# Side-chain changes in an antibody Fv against a PaaI family thioesterase

Target, a PaaI family thioesterase from Alphaproteobacteria: MKHPANERPVATLEIMKQVVKQSPFCGHIGADVTACADGFAEVKLPFDATLAQHHGFLHGGLIGFLADTAMSWAAASVAGDVLTSEFRVHLLAPGRGETFFGRGHVIKAGRRQIVTRADVIAVRDGAEKLIATGTGTIMPVNIEGQS

Starting Fv (chains numbered sequentially; H: marks heavy, L: light, and target residues have no prefix): VH: EVKLEESGGGLVQPGGSMKLSCAASGFTLKHQIIDWVRQSPEKGLEWVAEIEGKFNDFAIHYAESVKGRFTVSRDDSKSSVYLQMNSLRAEDTGIYYCSGFNMQYWGQGTLVTVSA VL: QVVLTQSPGIMSASPGEKVTITCSASSSVGDIYWFQQKPGTSPKLWIYSTSNLASGVPARFRGSGSGTSYSLTISRMEAEDAATYYCQQDYSYPLTFGGGTKLEIK

A model of the two together, with the target as the first chain:
Amino acid sequence: MKHPANERPVATLEIMKQVVKQSPFCGHIGADVTACADGFAEVKLPFDATLAQHHGFLHGGLIGFLADTAMSWAAASVAGDVLTSEFRVHLLAPGRGETFFGRGHVIKAGRRQIVTRADVIAVRDGAEKLIATGTGTIMPVNIEGQS
Amino acid sequence: EVKLEESGGGLVQPGGSMKLSCAASGFTLKHQIIDWVRQSPEKGLEWVAEIEGKFNDFAIHYAESVKGRFTVSRDDSKSSVYLQMNSLRAEDTGIYYCSGFNMQYWGQGTLVTVSA
Amino acid sequence: QVVLTQSPGIMSASPGEKVTITCSASSSVGDIYWFQQKPGTSPKLWIYSTSNLASGVPARFRGSGSGTSYSLTISRMEAEDAATYYCQQDYSYPLTFGGGTKLEIK
């Protein structure tokens, strides 16, 4: 696809809702976007037993997914197309809950890189618990024909 | 669609002042870095100034040749960036562009002529 | 400040010829950007981060280099490639451009 003249330059909730609906991976695991604007993004993942590791907790890879995706979408909401350069998460508690959220925030956005943070939250019996926290470096990219 | 449009250029005498505007549309300006770049036959393309977005504290940088004479400002509610040019010199003559998204988008330019 | 020196200043090429334009930096830079400009128009981002083609740029263009030595190459010149090409660095303030290379079609 060549330069679509009418595409918006940054991610919005409306844009990300469409991206998620067309993502086989997000459809497979049940992930959804619930906020994306002004340097903030929220990713929602309802728990399902097929997402568990062998002890019955949410797979650690999906905890990483929630953090990285929230950071990347938060960055995209201010800078447009981005790629993750690196991120680190600290696992603070087991992934026990009915629903999980990744909440990403832009900390600093310069010409060449965007520094972000994310928290991963488990909801169990109506209560939120912080189960992971992390930071990441996200890189703005110039658009190369969108797929 | 992302668009940038410069205005405010014209003829001015040495020592005079002029204010350029860069109107942005198709995106939310407050998060974006905007650069002013000028072009003349003698010097080609020359970076003039930059104003960064909210998440870098709206930091401003100037080329040494304009520092103290030019001031960049922004009004995100009007989706505009401004270049106030004072104490103008003949060497400031050129076409002035604003650009955004790591210079992916450029306006059409506005001509500034500093001549007695 | 980093001075970018482009070579040649002007050149001509026939359709199908390989074209190479160079950009030399006075000190090491991380990446170089290239802009194409045709008369009466604004510069267009052509190559970003040394080697990545901007959207809509034909595959016959290639960017390469590192440190202080960079180049833009056209594998086979076409008439539409006639333009002025500028290199640019944003590694350090002030941002600087090369003096330009005017590429003409024979």

All structures and rankings below were predicted by computation, with no affinity measurements behind them.

## Trial 1. H:His31 to Asp

Changing histidine 31 to aspartate in CDR-H1 ranked far lower than the starting design, which served as the baseline. H:His31 had hydrogen-bonded to Asp38 and rested against Asp38 and Val78, whereas the variant could not be placed reliably on the target. A carboxylate so close to Asp38 probably introduced charge repulsion.

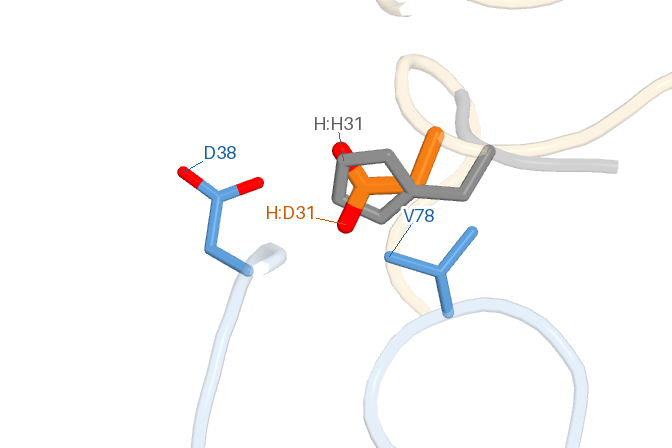
The change of H:His31 to Asp beside Asp38 and Val78, with the old side chain in gray, the new one in orange and target residues in blue. Dashes in these pictures mark polar contacts in a single prediction; the description keeps to bonds found in a majority of the models.

## Trial 2. L:Tyr91 to Thr

The change of tyrosine 91 to threonine in CDR-L3 left the ranking about the same. Neither side chain engaged the target consistently. Elsewhere, L:Leu45 lost its contact with Asn142 at no evident cost.

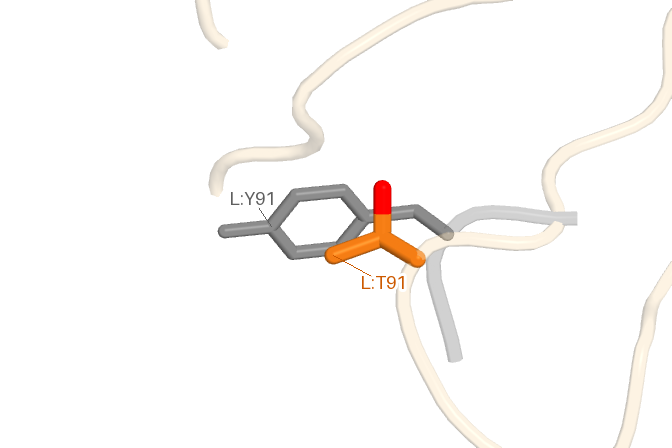
The change of L:Tyr91 to Thr, with no target residue near enough to be drawn.

## Trial 3. L:Ser55 to Ile

In CDR-L2, serine 55 to isoleucine ranked about level with the baseline. Both residues lay against Glu144, so the larger, hydrophobic side chain found no additional partner.

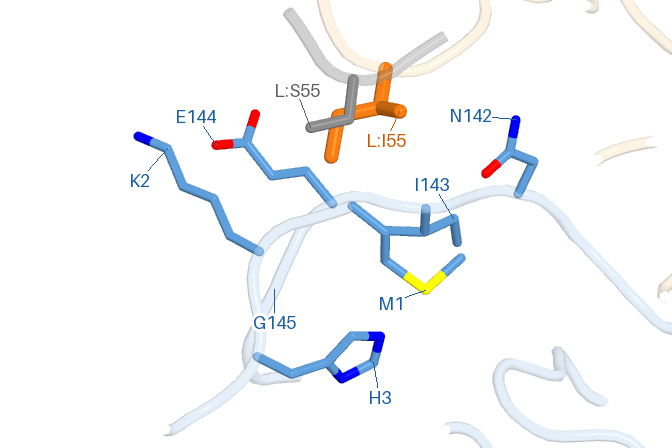
The change of L:Ser55 to Ile, with target segments Met1 to His3 and Asn142 to Gly145.

## Trial 4. H:Glu50 to Arg

With glutamate 50 changed to arginine in CDR-H2, the design ranked far lower. H:Glu50 had formed a salt bridge with Arg111, and no dependable binding mode emerged for the variant. Reversing the charge presumably turned that attraction into repulsion.

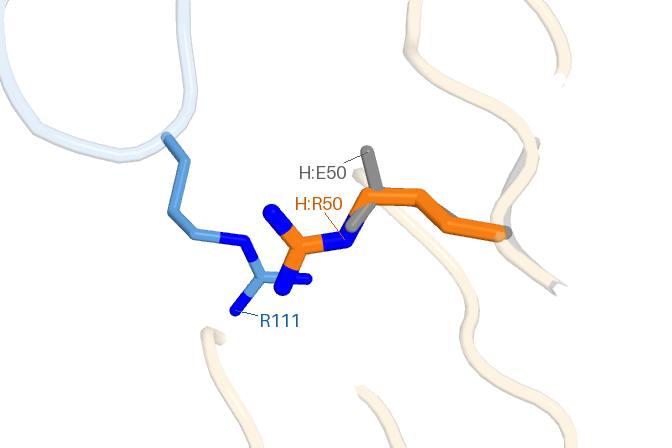
The change of H:Glu50 to Arg near Arg111, superimposed on the baseline pose.

## Trial 5. H:Phe55 to Ala

Changing phenylalanine 55 to alanine in CDR-H2 gave a much lower rank. H:Phe55 had nestled among Asp38, Gly39, Val78, Val106 and Ala109, with a main-chain hydrogen bond to the backbone of Ala109. The variant's placement was uncertain. Because alanine retains the backbone groups needed for that bond, the missing aromatic ring was the likelier cause.

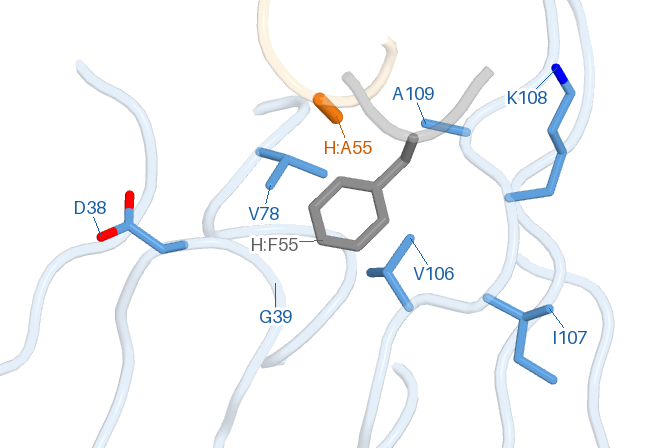
The change of H:Phe55 to Ala among Asp38, Gly39, Val78 and Val106 to Ala109.

## Trial 6. H:Ile33 to Val

The change of isoleucine 33 to valine in CDR-H1 ranked lower than the baseline. H:Ile33 had leaned against Arg111, while the variant yielded no trustworthy complex. This suggested a fit around the arginine close enough for a single carbon to matter.

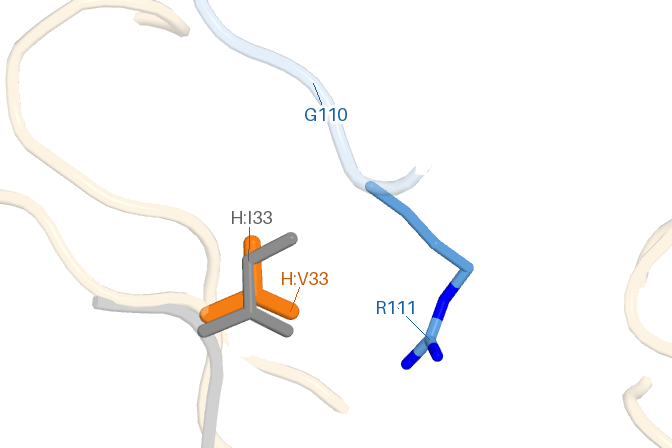
The change of H:Ile33 to Val beside Gly110 and Arg111.

## Trial 7. H:Asp35 to Glu, H:Glu52 to Pro and L:Asp90 to Asn

This trial combined aspartate 35 to glutamate in CDR-H1, glutamate 52 to proline in CDR-H2 and aspartate 90 to asparagine in CDR-L3, and it ranked far lower. In the baseline, H:Asp35 paired with Arg111, H:Glu52 grazed Ala109 and Gly110, and L:Asp90 lay against Arg111 while forming a salt bridge with Arg112. The variant had no well-defined position on the target. A displaced carboxylate, a proline-strained loop or the lost charge could each have been responsible.

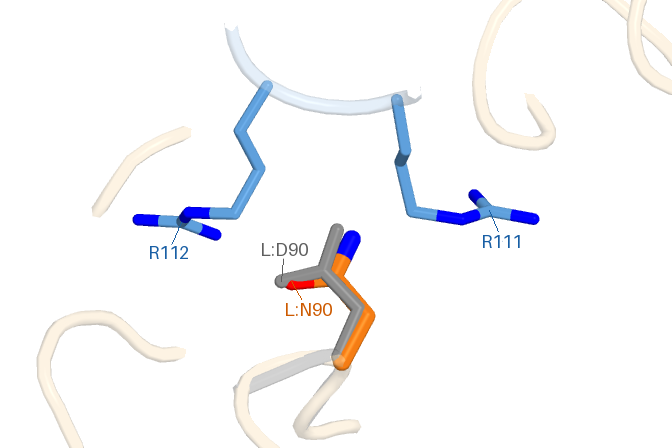
The change of L:Asp90 to Asn near Arg111 and Arg112, superimposed on the baseline pose.

## Trial 8. H:Glu52 to His, H:Asn102 to Arg and L:Gly30 to Glu

This trial combined glutamate 52 to histidine in CDR-H2, asparagine 102 to arginine in CDR-H3 and glycine 30 to glutamate in CDR-L1. It ranked higher and replaced the starting design as the baseline.

The original residues had made little or no contact. Afterwards, H:His52 rested on Arg111, H:Arg102 lay against Arg111 and Pro140 and hydrogen-bonded to the Val141 backbone, and L:Glu30 formed a salt bridge with Arg112. L:Asp90 also gained a salt bridge with Arg111, although H:His31 lost its hold on Asp38. Fuller enclosure of the target arginines plausibly helped, but this trial could not assign the gain to any one change.

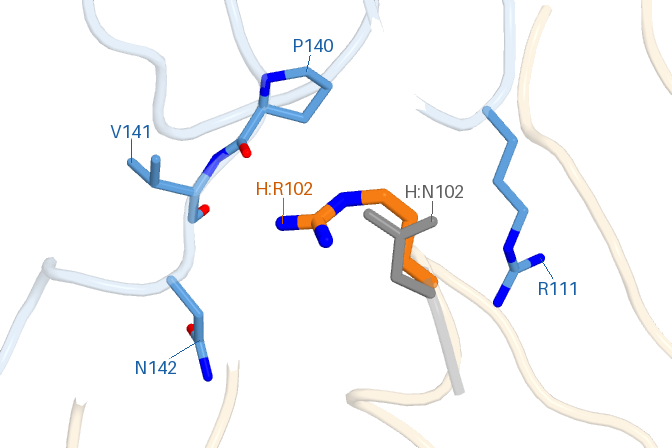
The change of H:Asn102 to Arg beside Arg111, Pro140, Val141 and Asn142.

## Trial 9. H:Asp57 to Glu

Changing aspartate 57 to glutamate in CDR-H2 made no appreciable difference to the rank, and aspartate was retained. The salt bridge with Lys108 gave way to a marginal contact, which suggested that this pair contributed little.

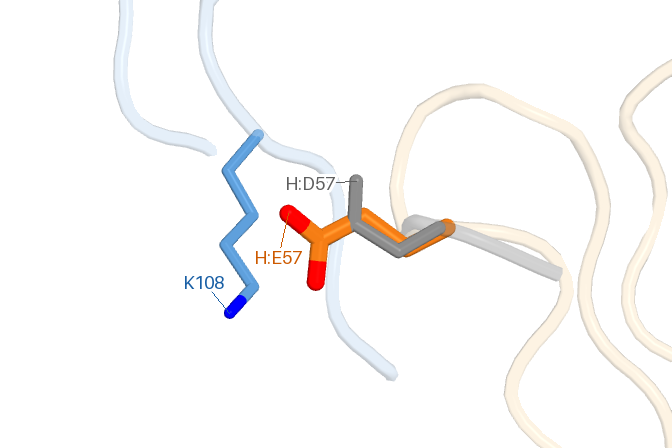
The change of H:Asp57 to Glu near Lys108.

## Trial 10. H:Gln32 to Ile, H:Phe101 to Val and L:Asp90 to Trp

Together, glutamine 32 to isoleucine in CDR-H1, phenylalanine 101 to valine in CDR-H3 and aspartate 90 to tryptophan in CDR-L3 ranked far lower. H:Gln32 had hydrogen-bonded to the Val78 backbone, H:Phe101 had covered Pro9 and Val10, and L:Asp90 had paired with Arg111 and Arg112. No reliable complex was obtained, and the effects of losing the amide, the ring and the charge could not be separated.

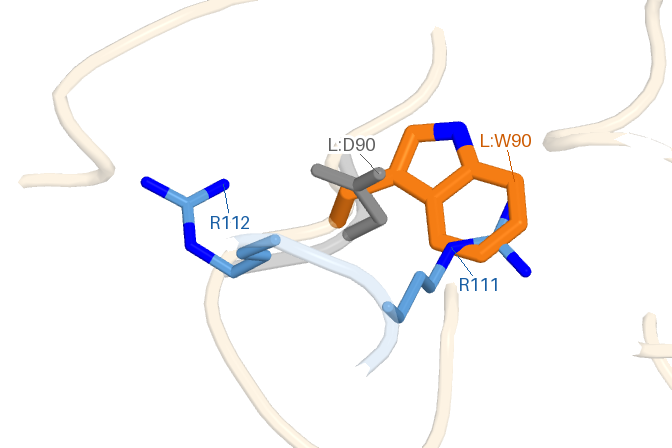
The change of L:Asp90 to Trp near Arg111 and Arg112, superimposed on the baseline pose.

## Trial 11. H:Arg102 to Val

A far lower rank followed the change of arginine 102 to valine in CDR-H3. Valine still touched Arg111, but the Pro140 contact and the hydrogen bond to the Val141 backbone disappeared, and the Fv shifted on the target. The short, branched side chain apparently could not span these separate target segments.

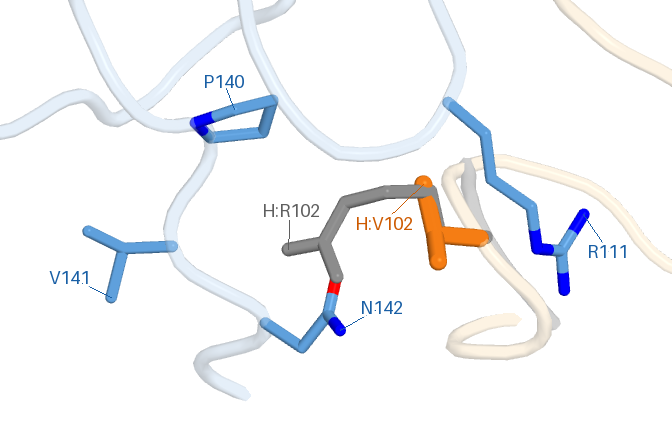
The change of H:Arg102 to Val beside Arg111, Pro140, Val141 and Asn142.

## Trial 12. L:Tyr91 to Ala

Tyrosine 91 to alanine in CDR-L3 ranked on a par with the baseline and was not kept. Either residue only brushed Arg112. Hydrogen bonds appeared between H:His31 and Asp38 and between the L:Asp90 backbone and Arg112, without evident benefit. As with threonine, the ring seemed dispensable.

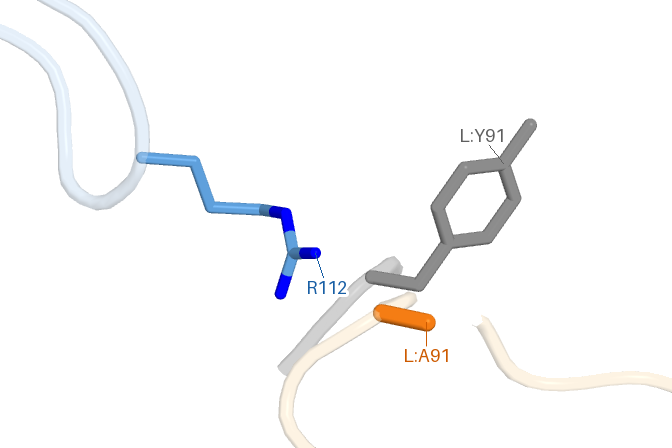
The change of L:Tyr91 to Ala near Arg112.

## Trial 13. L:Asp90 to Tyr

When aspartate 90 was changed to tyrosine in CDR-L3, the design ranked far lower. Tyrosine stayed against Arg111 and hydrogen-bonded to it through its own backbone, but the salt bridges with Arg111 and Arg112 were gone. So were those from H:Asp35 and H:Glu50 to Arg111 and from H:Asp57 to Lys108. New contacts from H:His31 to Asp38 and from the L:Tyr91 backbone to Arg111 did not compensate. The bulky, neutral ring seemed to disrupt the whole acidic cluster.

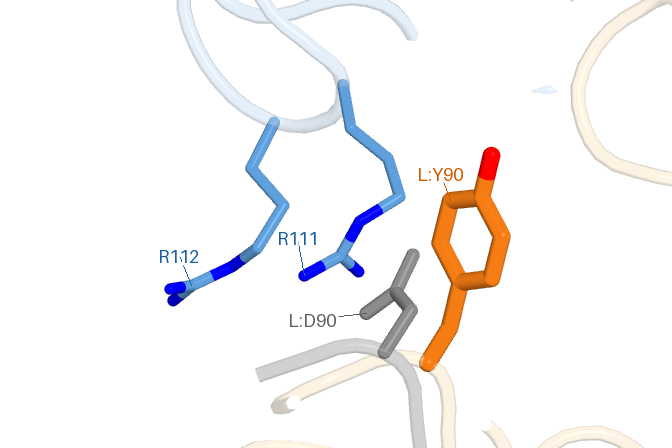
The change of L:Asp90 to Tyr beside Arg111 and Arg112.

## Trial 14. L:Ala54 to Val

Changing alanine 54 to valine in CDR-L2 ranked higher and set a new baseline. Alanine had skimmed Asn142, and valine made only glancing contact from Asn142 to Gly145, too little to explain the result. The effect may have been indirect: H:Gln104 gained a hydrogen bond to the Glu144 backbone, H:Tyr105 met Gln146, and the H:Trp106 backbone hydrogen-bonded to Gln146.

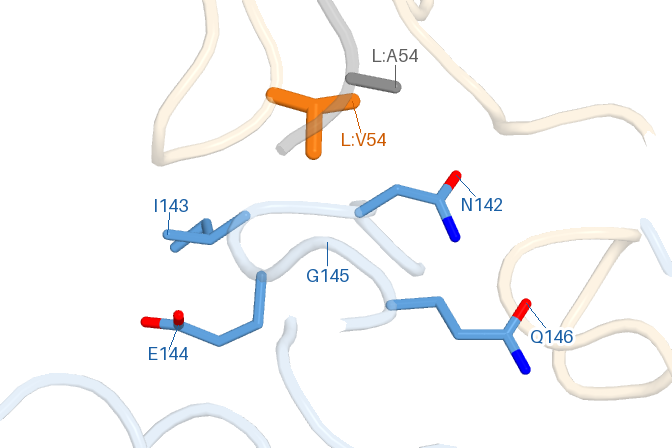
The change of L:Ala54 to Val alongside target residues Asn142 to Gln146.

## Trial 15. H:His31 to Asn

In CDR-H1, histidine 31 to asparagine ranked higher than the baseline and was kept. The histidine had by then only fleeting contact with Asp38 and Val78, whereas asparagine hydrogen-bonded to Asp38. H:Lys54 also gained a salt bridge with Asp38, and H:Asn56 a hydrogen bond to Lys108. Asparagine resembles the aspartate of trial 1 in shape, so their opposite outcomes, albeit on different baselines, pointed to a preference for a neutral hydrogen-bond donor.

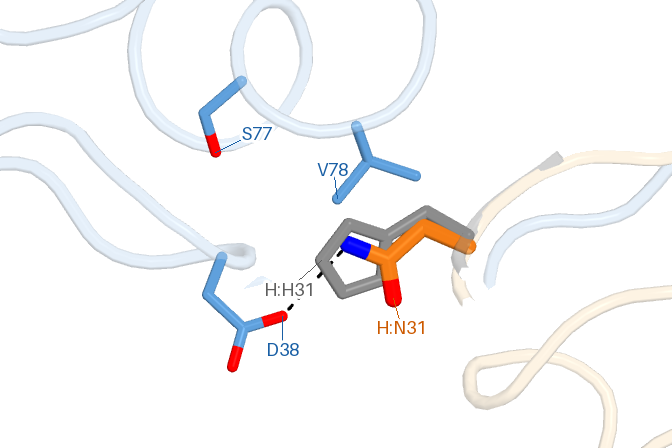
The change of H:His31 to Asn beside Asp38, Ser77 and Val78.

## The resulting design and the target's preferences

The best design came from trial 15: VH: EVKLEESGGGLVQPGGSMKLSCAASGFTLKNQIIDWVRQSPEKGLEWVAEIHGKFNDFAIHYAESVKGRFTVSRDDSKSSVYLQMNSLRAEDTGIYYCSGFRMQYWGQGTLVTVSA VL: QVVLTQSPGIMSASPGEKVTITCSASSSVEDIYWFQQKPGTSPKLWIYSTSNLVSGVPARFRGSGSGTSYSLTISRMEAEDAATYYCQQDYSYPLTFGGGTKLEIK

It differed from the start by H:Asn31, H:His52, H:Arg102, L:Glu30 and L:Val54, ranked far higher, and had a confidently predicted interface.

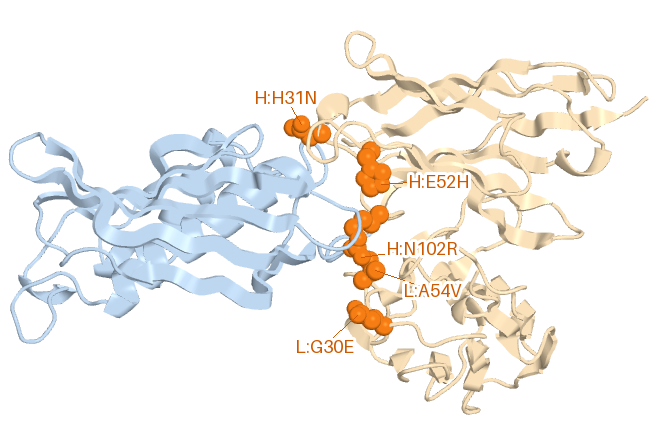
The final complex, with the target in pale blue, the Fv in pale orange and side chains differing from the start as orange spheres.

The predictions favored an acidic cradle for Arg111 and Arg112. H:Glu50 and L:Asp90 had the clearest support, while H:Asp35, L:Glu30 and L:Asp31 made salt bridges that were not tested individually. Close packing around Arg111 also appeared important, with isoleucine preferred at H:33 and a long arginine reaching Pro140 at H:102.

Elsewhere, the models favored an aromatic ring at H:55 against Val78, Val106 and Ala109, and a neutral donor at H:31 facing Asp38. Valine at L:54 accompanied closer engagement of the target's C-terminal tail. Positions L:55, L:91 and H:57 tolerated the changes tried. For predicted binding, the things to avoid were an acid at H:31, a positive charge at H:50, a bulky neutral residue at L:90, and shortened side chains at H:33, H:55 or H:102.